# Designing a nanobody against a bacterial DUF1376 protein

The target is a bacterial protein containing a DUF1376 domain; the sequence shown may cover only that domain.

Target sequence: MAKTPHIDIWMPLLIGDFRRDTYDMSPECGWMYLQLLIALWQNDGQISSAEDDLANICRATRAQWDRNKMKLSRLFYVGQGFWMHNGVREQLERAKRVSEARRVAGKISSEKRWGKKPDLRVIK

The site combines a stretch of β-strand with neighbouring loops and helices. The binder is a nanobody, numbered sequentially along its chain.

Starting design: QVQLQESGGGLVQAGGSLRLSCAASGSTISDYNMGWYRQAPGKQRELVAVINDRGTDYADSVKGRFTISRDNAKNTVYLQMDSLRPEDTAVYYCNAVPYSSPSQQYWGQGTQVTVSS

Predicted complex (target, then binder):
């Protein structure tokens, strides 16, 4: 499976959704939310649901995690041993579609340049 | 802490429908991320659908055919399964993950769904 381009450099952030989801957060909680989004983006939309792992991702002490985890966990979907986020998943899927379209277009262009010309095959 | 009991499984022909129910007791489902998983013989348990305060999400293989919902008054989560295929044959499990302890998981005993061709 091909990685999305620039996954380690930047990620899309829907400003309206982010501000809506964080409107009642402390700066500490908002920082933690952003770190979780980045980790999901970099791990194909899934991260461990273990609380020590989540706290480490957030660069938070266990005490900081404990006071913020209720508000944070309501913003994620939880599956078999992992957290995921619908917004991040949608952006990852969009980025993968754009990357696949560019790969296919590059292949078609290369084939045209390489000499896939109909008239060459019919030279008698 | 929360106990989960699935029901509604059975034998159905391909193209048919079933509705699974997950009745919860001991805690209120509004405090949990709720989900449905399935496990076919010889395969790993896989995510089917999830529901929480923000909404729903689905595995790609069931999107458009399955719908997860909940009724907080009945403390019950549902999975409506339409356009069933033989590959949907599995034991379906209800799952609950509390917001307050997100590394904990609670499982039901499962309900068998068999789709004949």
């Amino acid at each position: 499976m091909a990685k999305t381009p620039h996954i380690d450099i930047w990620m899309p952030l829907l400003i309206g959704d982010f501000r809506r989801d964080t409107y009642d957060m402390s700066p500490e909680c908002g920082w933690m939310y952003l770190q979780l989004l980045i980790a999901l983006w970099q791990n194909d939309g899934q991260i461990s649901s273990a609380e020590d792992d989540l706290a480490n991702i957030c660069r938070a002490t266990r005490a900081q995690w404990d006071r913020n985890k209720m508000k944070l966990s309501r913003l994620f979907y939880v599956g078999q041993g992992f957290w995921m986020h619908n917004g991040v998943r949608e952006q990852l899927e969009r980025a993968k579609r754009v990357s696949e379209a560019r790969r296919v277009a590059g292949k078609i262009s290369s084939e045209k340049r390489w000499g896939k010309k109909p008239d060459l095959r019919v030279i008698k | 802490q929360v106990q989960l009991q699935e029901s509604g499984g059975g034998l159905v022909q391909a193209g048919g429908s079933l509705r699974l129910s997950c009745a919860a007791s001991g805690s209120t489902i509004s405090d949990y991320n709720m989900g449905w998983y399935r496990q076919a013989p010889g395969k790993q348990r896989e995510l089917v659908a999830v529901i929480n305060d923000r909404g729903t999400d689905y595995a790609d293989s069931v999107k458009g055919r399955f719908t997860i919902s909940r009724d907080n008054a009945k403390n019950t989560v549902y999975l409506q399964m339409d356009s069933l295929r033989p590959e949907d044959t599995a034991v379906y499990y209800c799952n609950a993950v509390p917001y307050s302890s997100p590394s904990q998981q609670y499982w039901g005993q499962g309900t068998q769904v068999t789709v004949s061709s």

All structures and outcomes here are model predictions, and experiments might show something different. Each candidate is made from, and compared with, the best design so far, called the parent. Changed residues belong to the binder, and the residues they touch belong to the target.

## 1. R54L

R54, in CDR2, forms a salt bridge with target D21 and lies against L75. Does R54L weaken predicted binding?

Result: Yes, greatly. The model can no longer place the binder reliably. Leucine could suit L75 but cannot pair with D21, so the salt bridge is probably an important anchor.

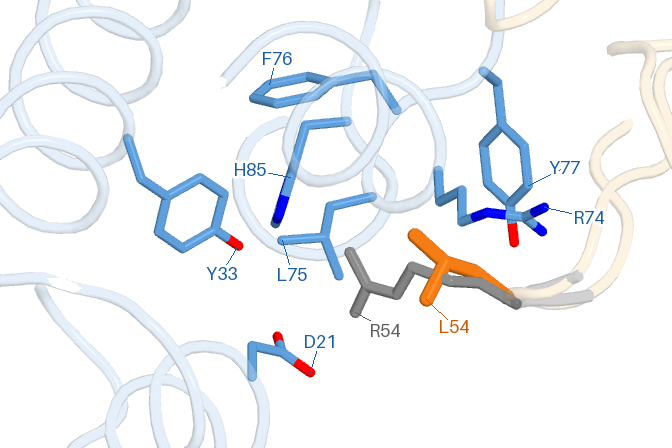
R54L laid onto the parent's pose near target D21 and L75, with the old side chain gray, the new one orange and target residues blue. Each close-up shows one of several predicted models, with close polar atoms joined by dashes; only those that persist from model to model count as bonds in the text.

## 2. D53Q and S103F

D53, in CDR2, forms a salt bridge with target R74. S103, in CDR3, touches and hydrogen-bonds to E51. Would D53Q with S103F help or hurt the modelled interaction?

Result: Hurt, and the pose becomes uncertain. Glutamine lacks the charge that complements R74, and the phenylalanine ring cannot replace a hydroxyl's bond to E51. Either loss could be responsible.

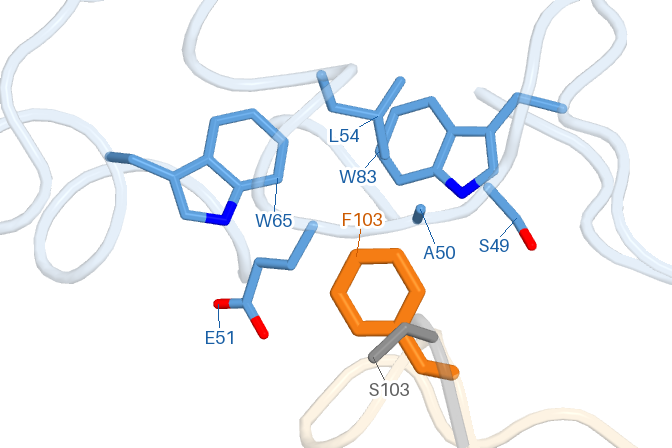
S103F beside target E51 and W83.

## 3. N52H and P102Y

N52, in CDR2, hydrogen-bonds to the target's F76 backbone and touches Y77. P102, in CDR3, nestles against E51, S73 and W83. Which way does predicted binding move with N52H and P102Y?

Result: Sharply downward, with no dependable pose. Both replacements are bulkier and may crowd close-fitting spots, but their effects cannot be separated.

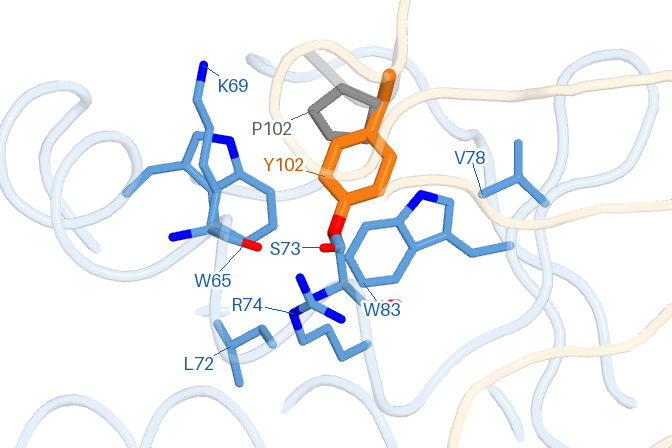
P102Y near target S73 and W83.

## 4. D57Y

D57, in CDR2, touches target Y77 and forms a salt bridge with R89. Is there a predicted binding penalty from D57Y?

Result: None; it is a bonus, and this candidate becomes the parent. Y57 lies against Y77, M84, N86 and R89. Binder D60 takes up a salt bridge with R89, while the backbones of binder T56 and Y58 bond to N86 and R89, respectively. The ring probably covers this broad patch better than aspartate, with the charge pairing supplied nearby.

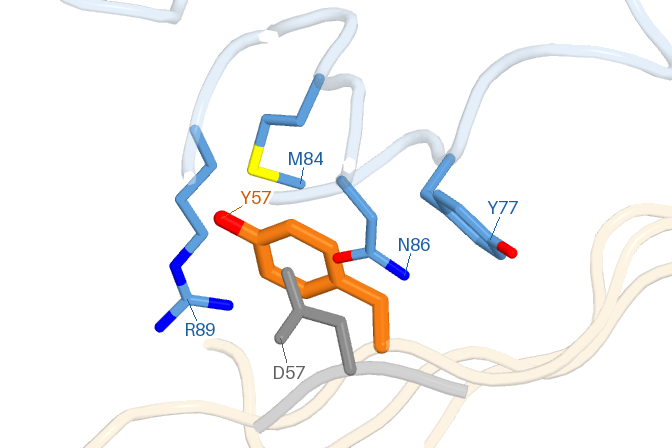
D57Y among target Y77, M84, N86 and R89.

## 5. Y99L

Y99, in CDR3, rests against target S73 and R74, and its backbone hydrogen-bonds to S73. Is Y99L predicted to gain affinity?

Result: No, it reduces predicted affinity. L99 keeps the same partners, but binder N33 loses its contacts with F76 and V78. A flat ring may support the local fit better than a branched chain does.

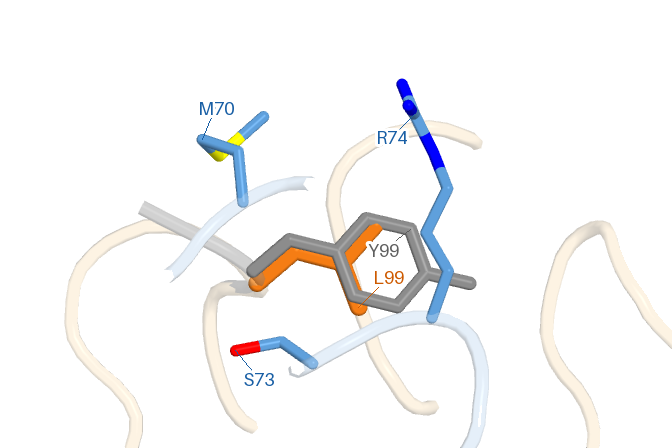
Y99L beside target S73 and R74.

## 6. N33W

N33, in CDR1, hydrogen-bonds to the target's F76 backbone and touches V78. Does N33W make a weaker binder in the model?

Result: Yes, weaker. W33 reaches S73, F76, Y77, V78 and W83, and bonds to the S73 and F76 backbones. However, binder Y37, L47 and Y57 lose touch with G79, M84 and N86, respectively. The large ring may gain local contacts at the expense of the overall fit.

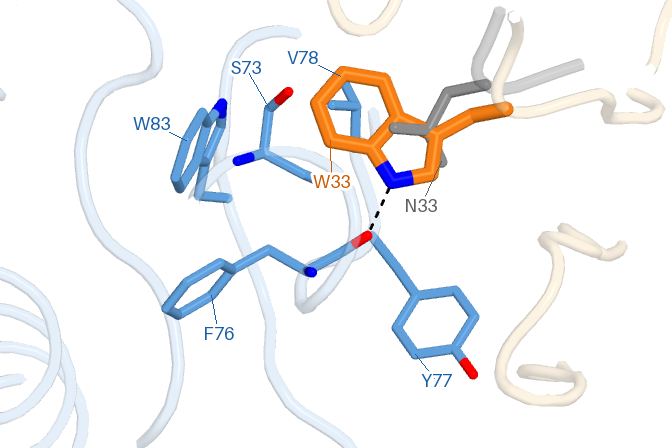
N33W against target S73, F76, Y77, V78 and W83.

## 7. V50T

V50, in CDR2, sits against target Y77. Would V50T help or hurt predicted binding?

Result: Neither, really, so the parent stays. T50 only grazes Y77 and V78; binder S103 gains contact with E51 while some contacts elsewhere lapse. Threonine is close to valine in shape, which may explain the tolerance.

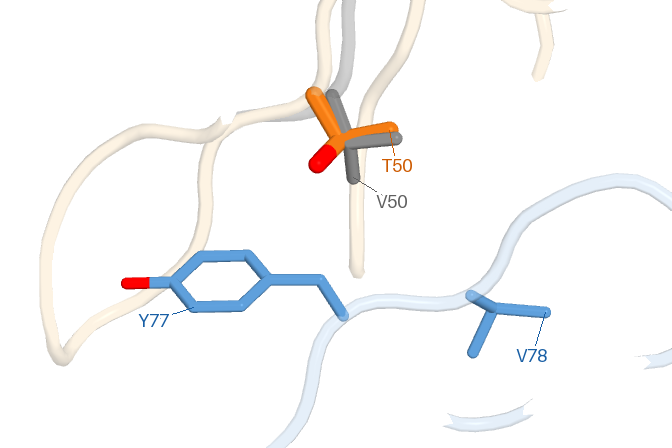
V50T near target Y77 and V78.

## 8. Y58L and V97N

Y58, in CDR2, bonds to target R89 through its backbone, and V97, in CDR3, touches V78. In which direction, if any, do Y58L and V97N shift predicted binding?

Result: There is no real shift, and neither change is kept. L58 retains the backbone bond, which needs no particular side chain, and N97 still touches V78. Neither original side chain appears essential.

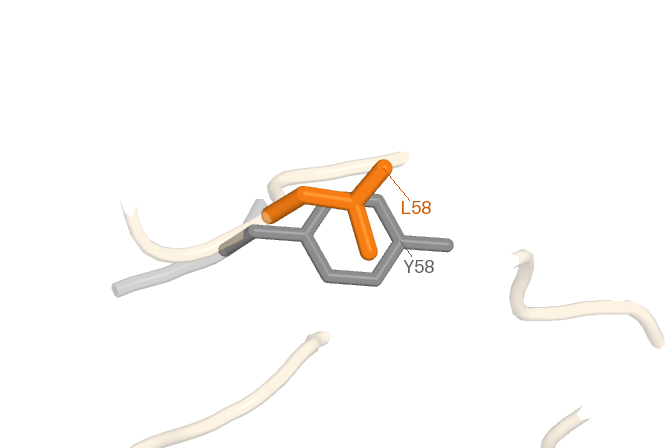
Y58L, with no target residue close enough to be drawn.

## 9. N33Y

The parent's N33 still bonds to the target's F76 backbone and touches V78. Any predicted penalty from N33Y?

Result: Yes, a large one, and the model finds no convincing pose. Together with N33W, this suggests that bulky, rigid rings fit poorly here, though the contacts do not explain why tyrosine fares worse.

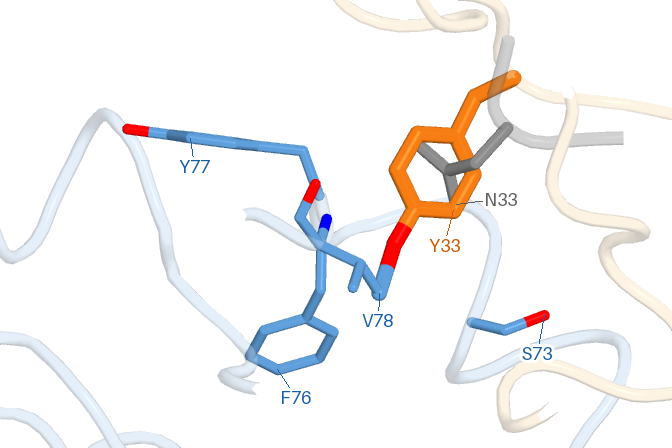
N33Y near target F76, Y77 and V78.

## 10. P102R

P102 now lies against target E51 and W83. Does P102R raise predicted affinity?

Result: No, it lowers it greatly. R102 merely brushes S49 and E51, forms no salt bridge and leaves W83. Binder S100 also loses its backbone bond to K69. Compact proline probably fits against W83 and shapes the loop in a way arginine cannot.

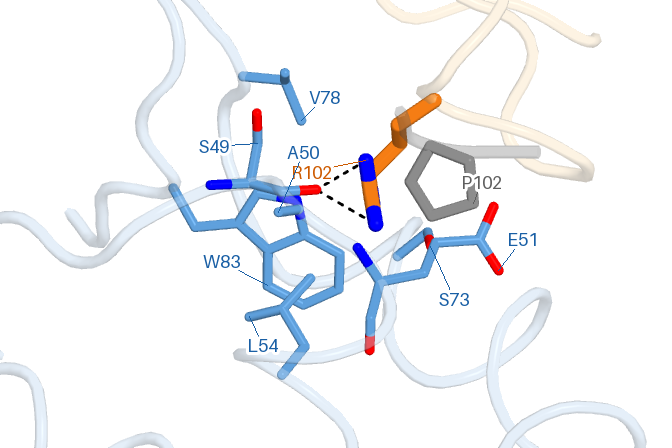
P102R near target S49, E51 and W83.

## 11. N33Q and S100V

N33 contacts target F76 and V78, while S100, in CDR3, bonds to K69 through its backbone. Do N33Q and S100V weaken predicted binding?

Result: No, it is essentially unchanged, and the parent stays. Q33 touches Y77 and V78, bonding to the backbone of V78 instead of F76. V100 gives up the K69 bond and touches M70. These exchanges may roughly balance, and a slender amide seems acceptable at position 33.

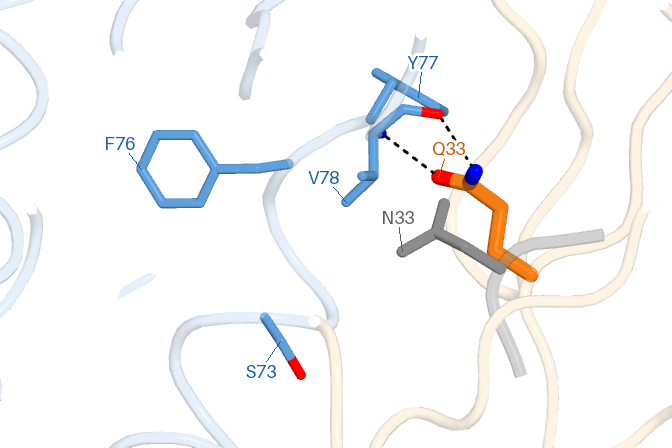
N33Q beside target F76, Y77 and V78.

## 12. N33Q and Y57F

N33 again starts against target F76 and V78, and Y57 covers Y77, M84, N86 and R89. Would N33Q with Y57F help or hurt the modelled interaction?

Result: Help, and both changes enter the parent. Q33 again touches Y77 and bonds to the V78 backbone. F57 keeps Y77, M84 and R89, so the hydroxyl seems dispensable. Binder P102 and S103 gain contact with S73 and E51, respectively. Neither change is tested alone, so the gain belongs to the pair.

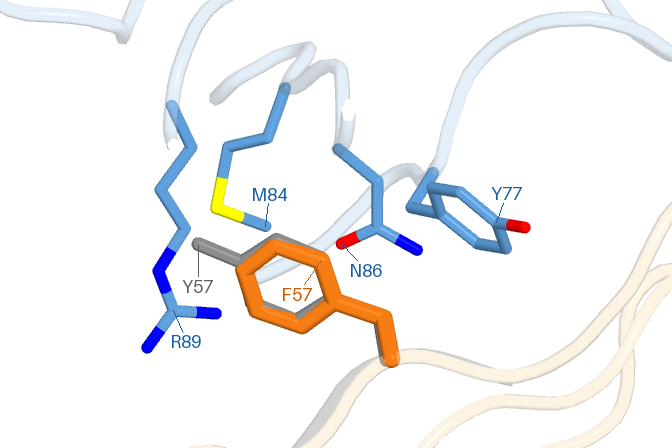
Y57F among target Y77, M84, N86 and R89.

## 13. G55L and S100N

G55, in CDR2, only skims target Y77, and S100 now just brushes K69 and M70. Which way does predicted binding go with G55L and S100N?

Result: Downward. L55 reaches L75 and the N100 backbone bonds to K69, but binder N52 loses its F76 bond and its contact with Y77. Replacing flexible glycine may distort CDR2, although S100N could also contribute.

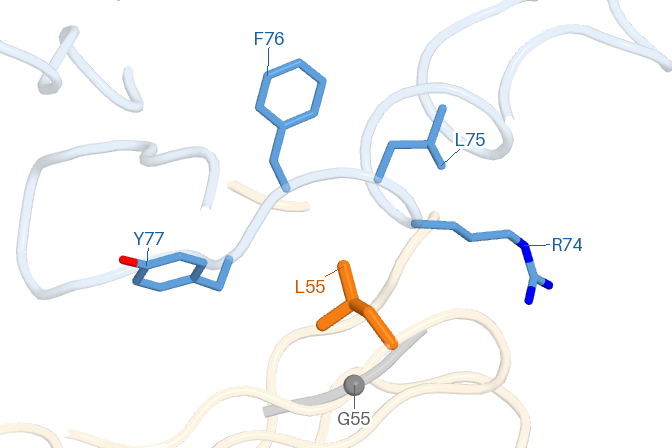
G55L near target L75 and Y77.

## 14. N52R and F57R

N52 bonds to the target's R74 and F76 backbones and touches Y77. F57 rests on Y77, M84 and R89. Do N52R and F57R carry a predicted penalty?

Result: Yes, a heavy one. R52 adds a bond to the S73 backbone and R57 keeps the ring's partners, but R57 also brings a positive charge next to R89. Repulsion on this arginine-bearing surface is plausible, and crowding at position 52 may contribute.

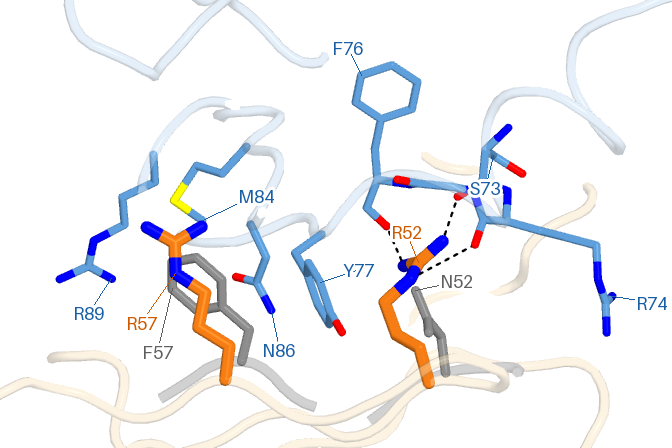
N52R and F57R near target R74, F76, Y77 and R89.

## 15. F57L and S103K

F57 lies across target Y77, M84 and R89, and S103 hydrogen-bonds to E51. Are F57L and S103K together expected to improve affinity?

Result: No, predicted affinity falls. L57 keeps the same partners with a smaller side chain. K103 fails to pair with E51 and ends up near the positively charged R62. Losing the ring, the serine's bond or both could explain the decline.

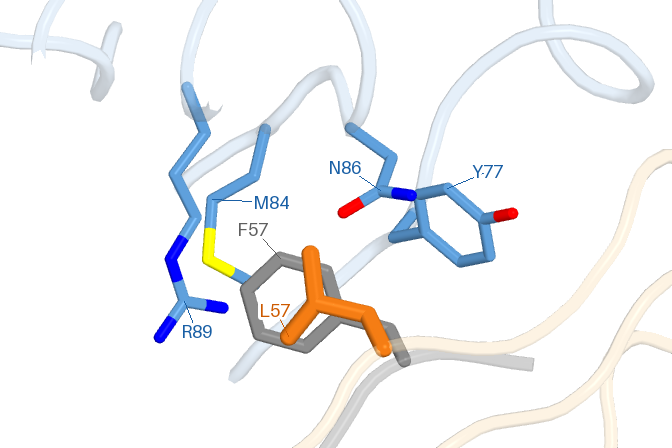
F57L beside target Y77, M84 and R89.

## 16. T56G and Y99F

T56, in CDR2, bonds to target N86 through its backbone. Y99 bonds to S73 the same way and touches R74. Do T56G and Y99F weaken predicted binding?

Result: No, they strengthen it, and both are kept. The backbone bonds persist, F99 lies against both S73 and R74, and binder N52 gains a hydrogen bond to Y77. Glycine may let CDR2 settle while phenylalanine preserves a useful ring, but their contributions cannot be separated.

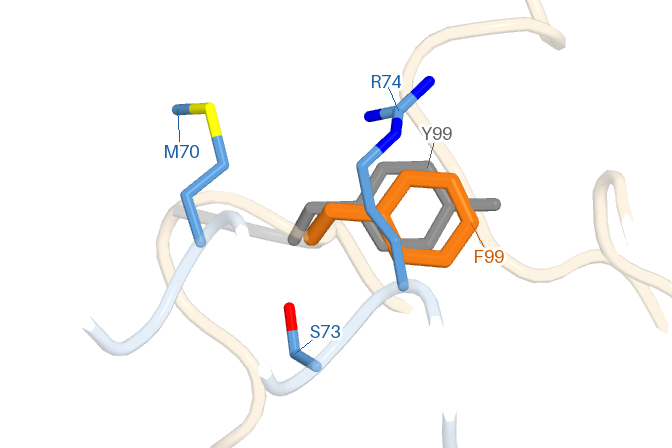
Y99F beside target S73 and R74.

## The resulting design

Candidate 16 is the best overall. It carries N33Q, T56G, D57F and Y99F, has a confidently modelled interface and is predicted to bind far better than the starting design.

Final sequence: QVQLQESGGGLVQAGGSLRLSCAASGSTISDYQMGWYRQAPGKQRELVAVINDRGGFYADSVKGRFTISRDNAKNTVYLQMDSLRPEDTAVYYCNAVPFSSPSQQYWGQGTQVTVSS

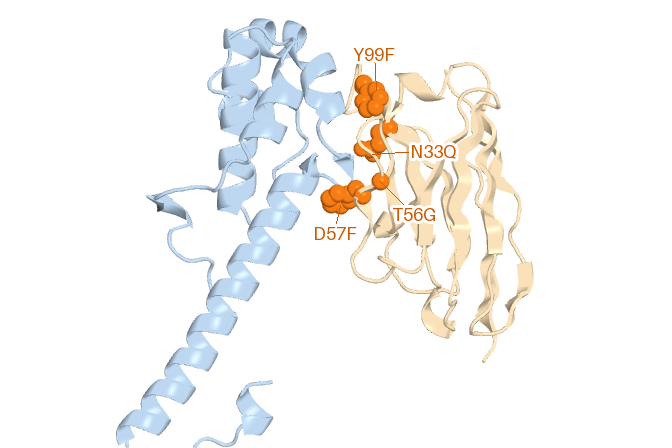
The final complex, with the target pale blue, the binder pale orange and side chains that differ from the start as orange spheres.

## What this target wants from a binder

The predictions favor an interface led by CDR2 and centred on target Y77. Binder position 57 suits an aromatic ring across Y77, M84 and R89, with D60 nearby to pair with R89. Binder R54 supplies an apparently important positive charge for D21. Binder D53, paired with R74, and N52, bonded to the target backbone, also look worth keeping, though they are only changed alongside other residues.

Elsewhere, the predictions favor a slender amide at binder position 33 beside V78, an aromatic ring at 99 against S73 and R74, and proline at 102 against W83. Serine at 103 provides a bond to E51, and glycines suit 55 and 56, again on evidence from paired changes. Positions 50, 58 and 97 tolerate the replacements tried.

The predictions argue against large rings at 33, bulky side chains at 102, loss of the charge at 54, and arginines placed together at 52 and 57. Added local contacts offer little when they disturb the fit of the rest of the binder.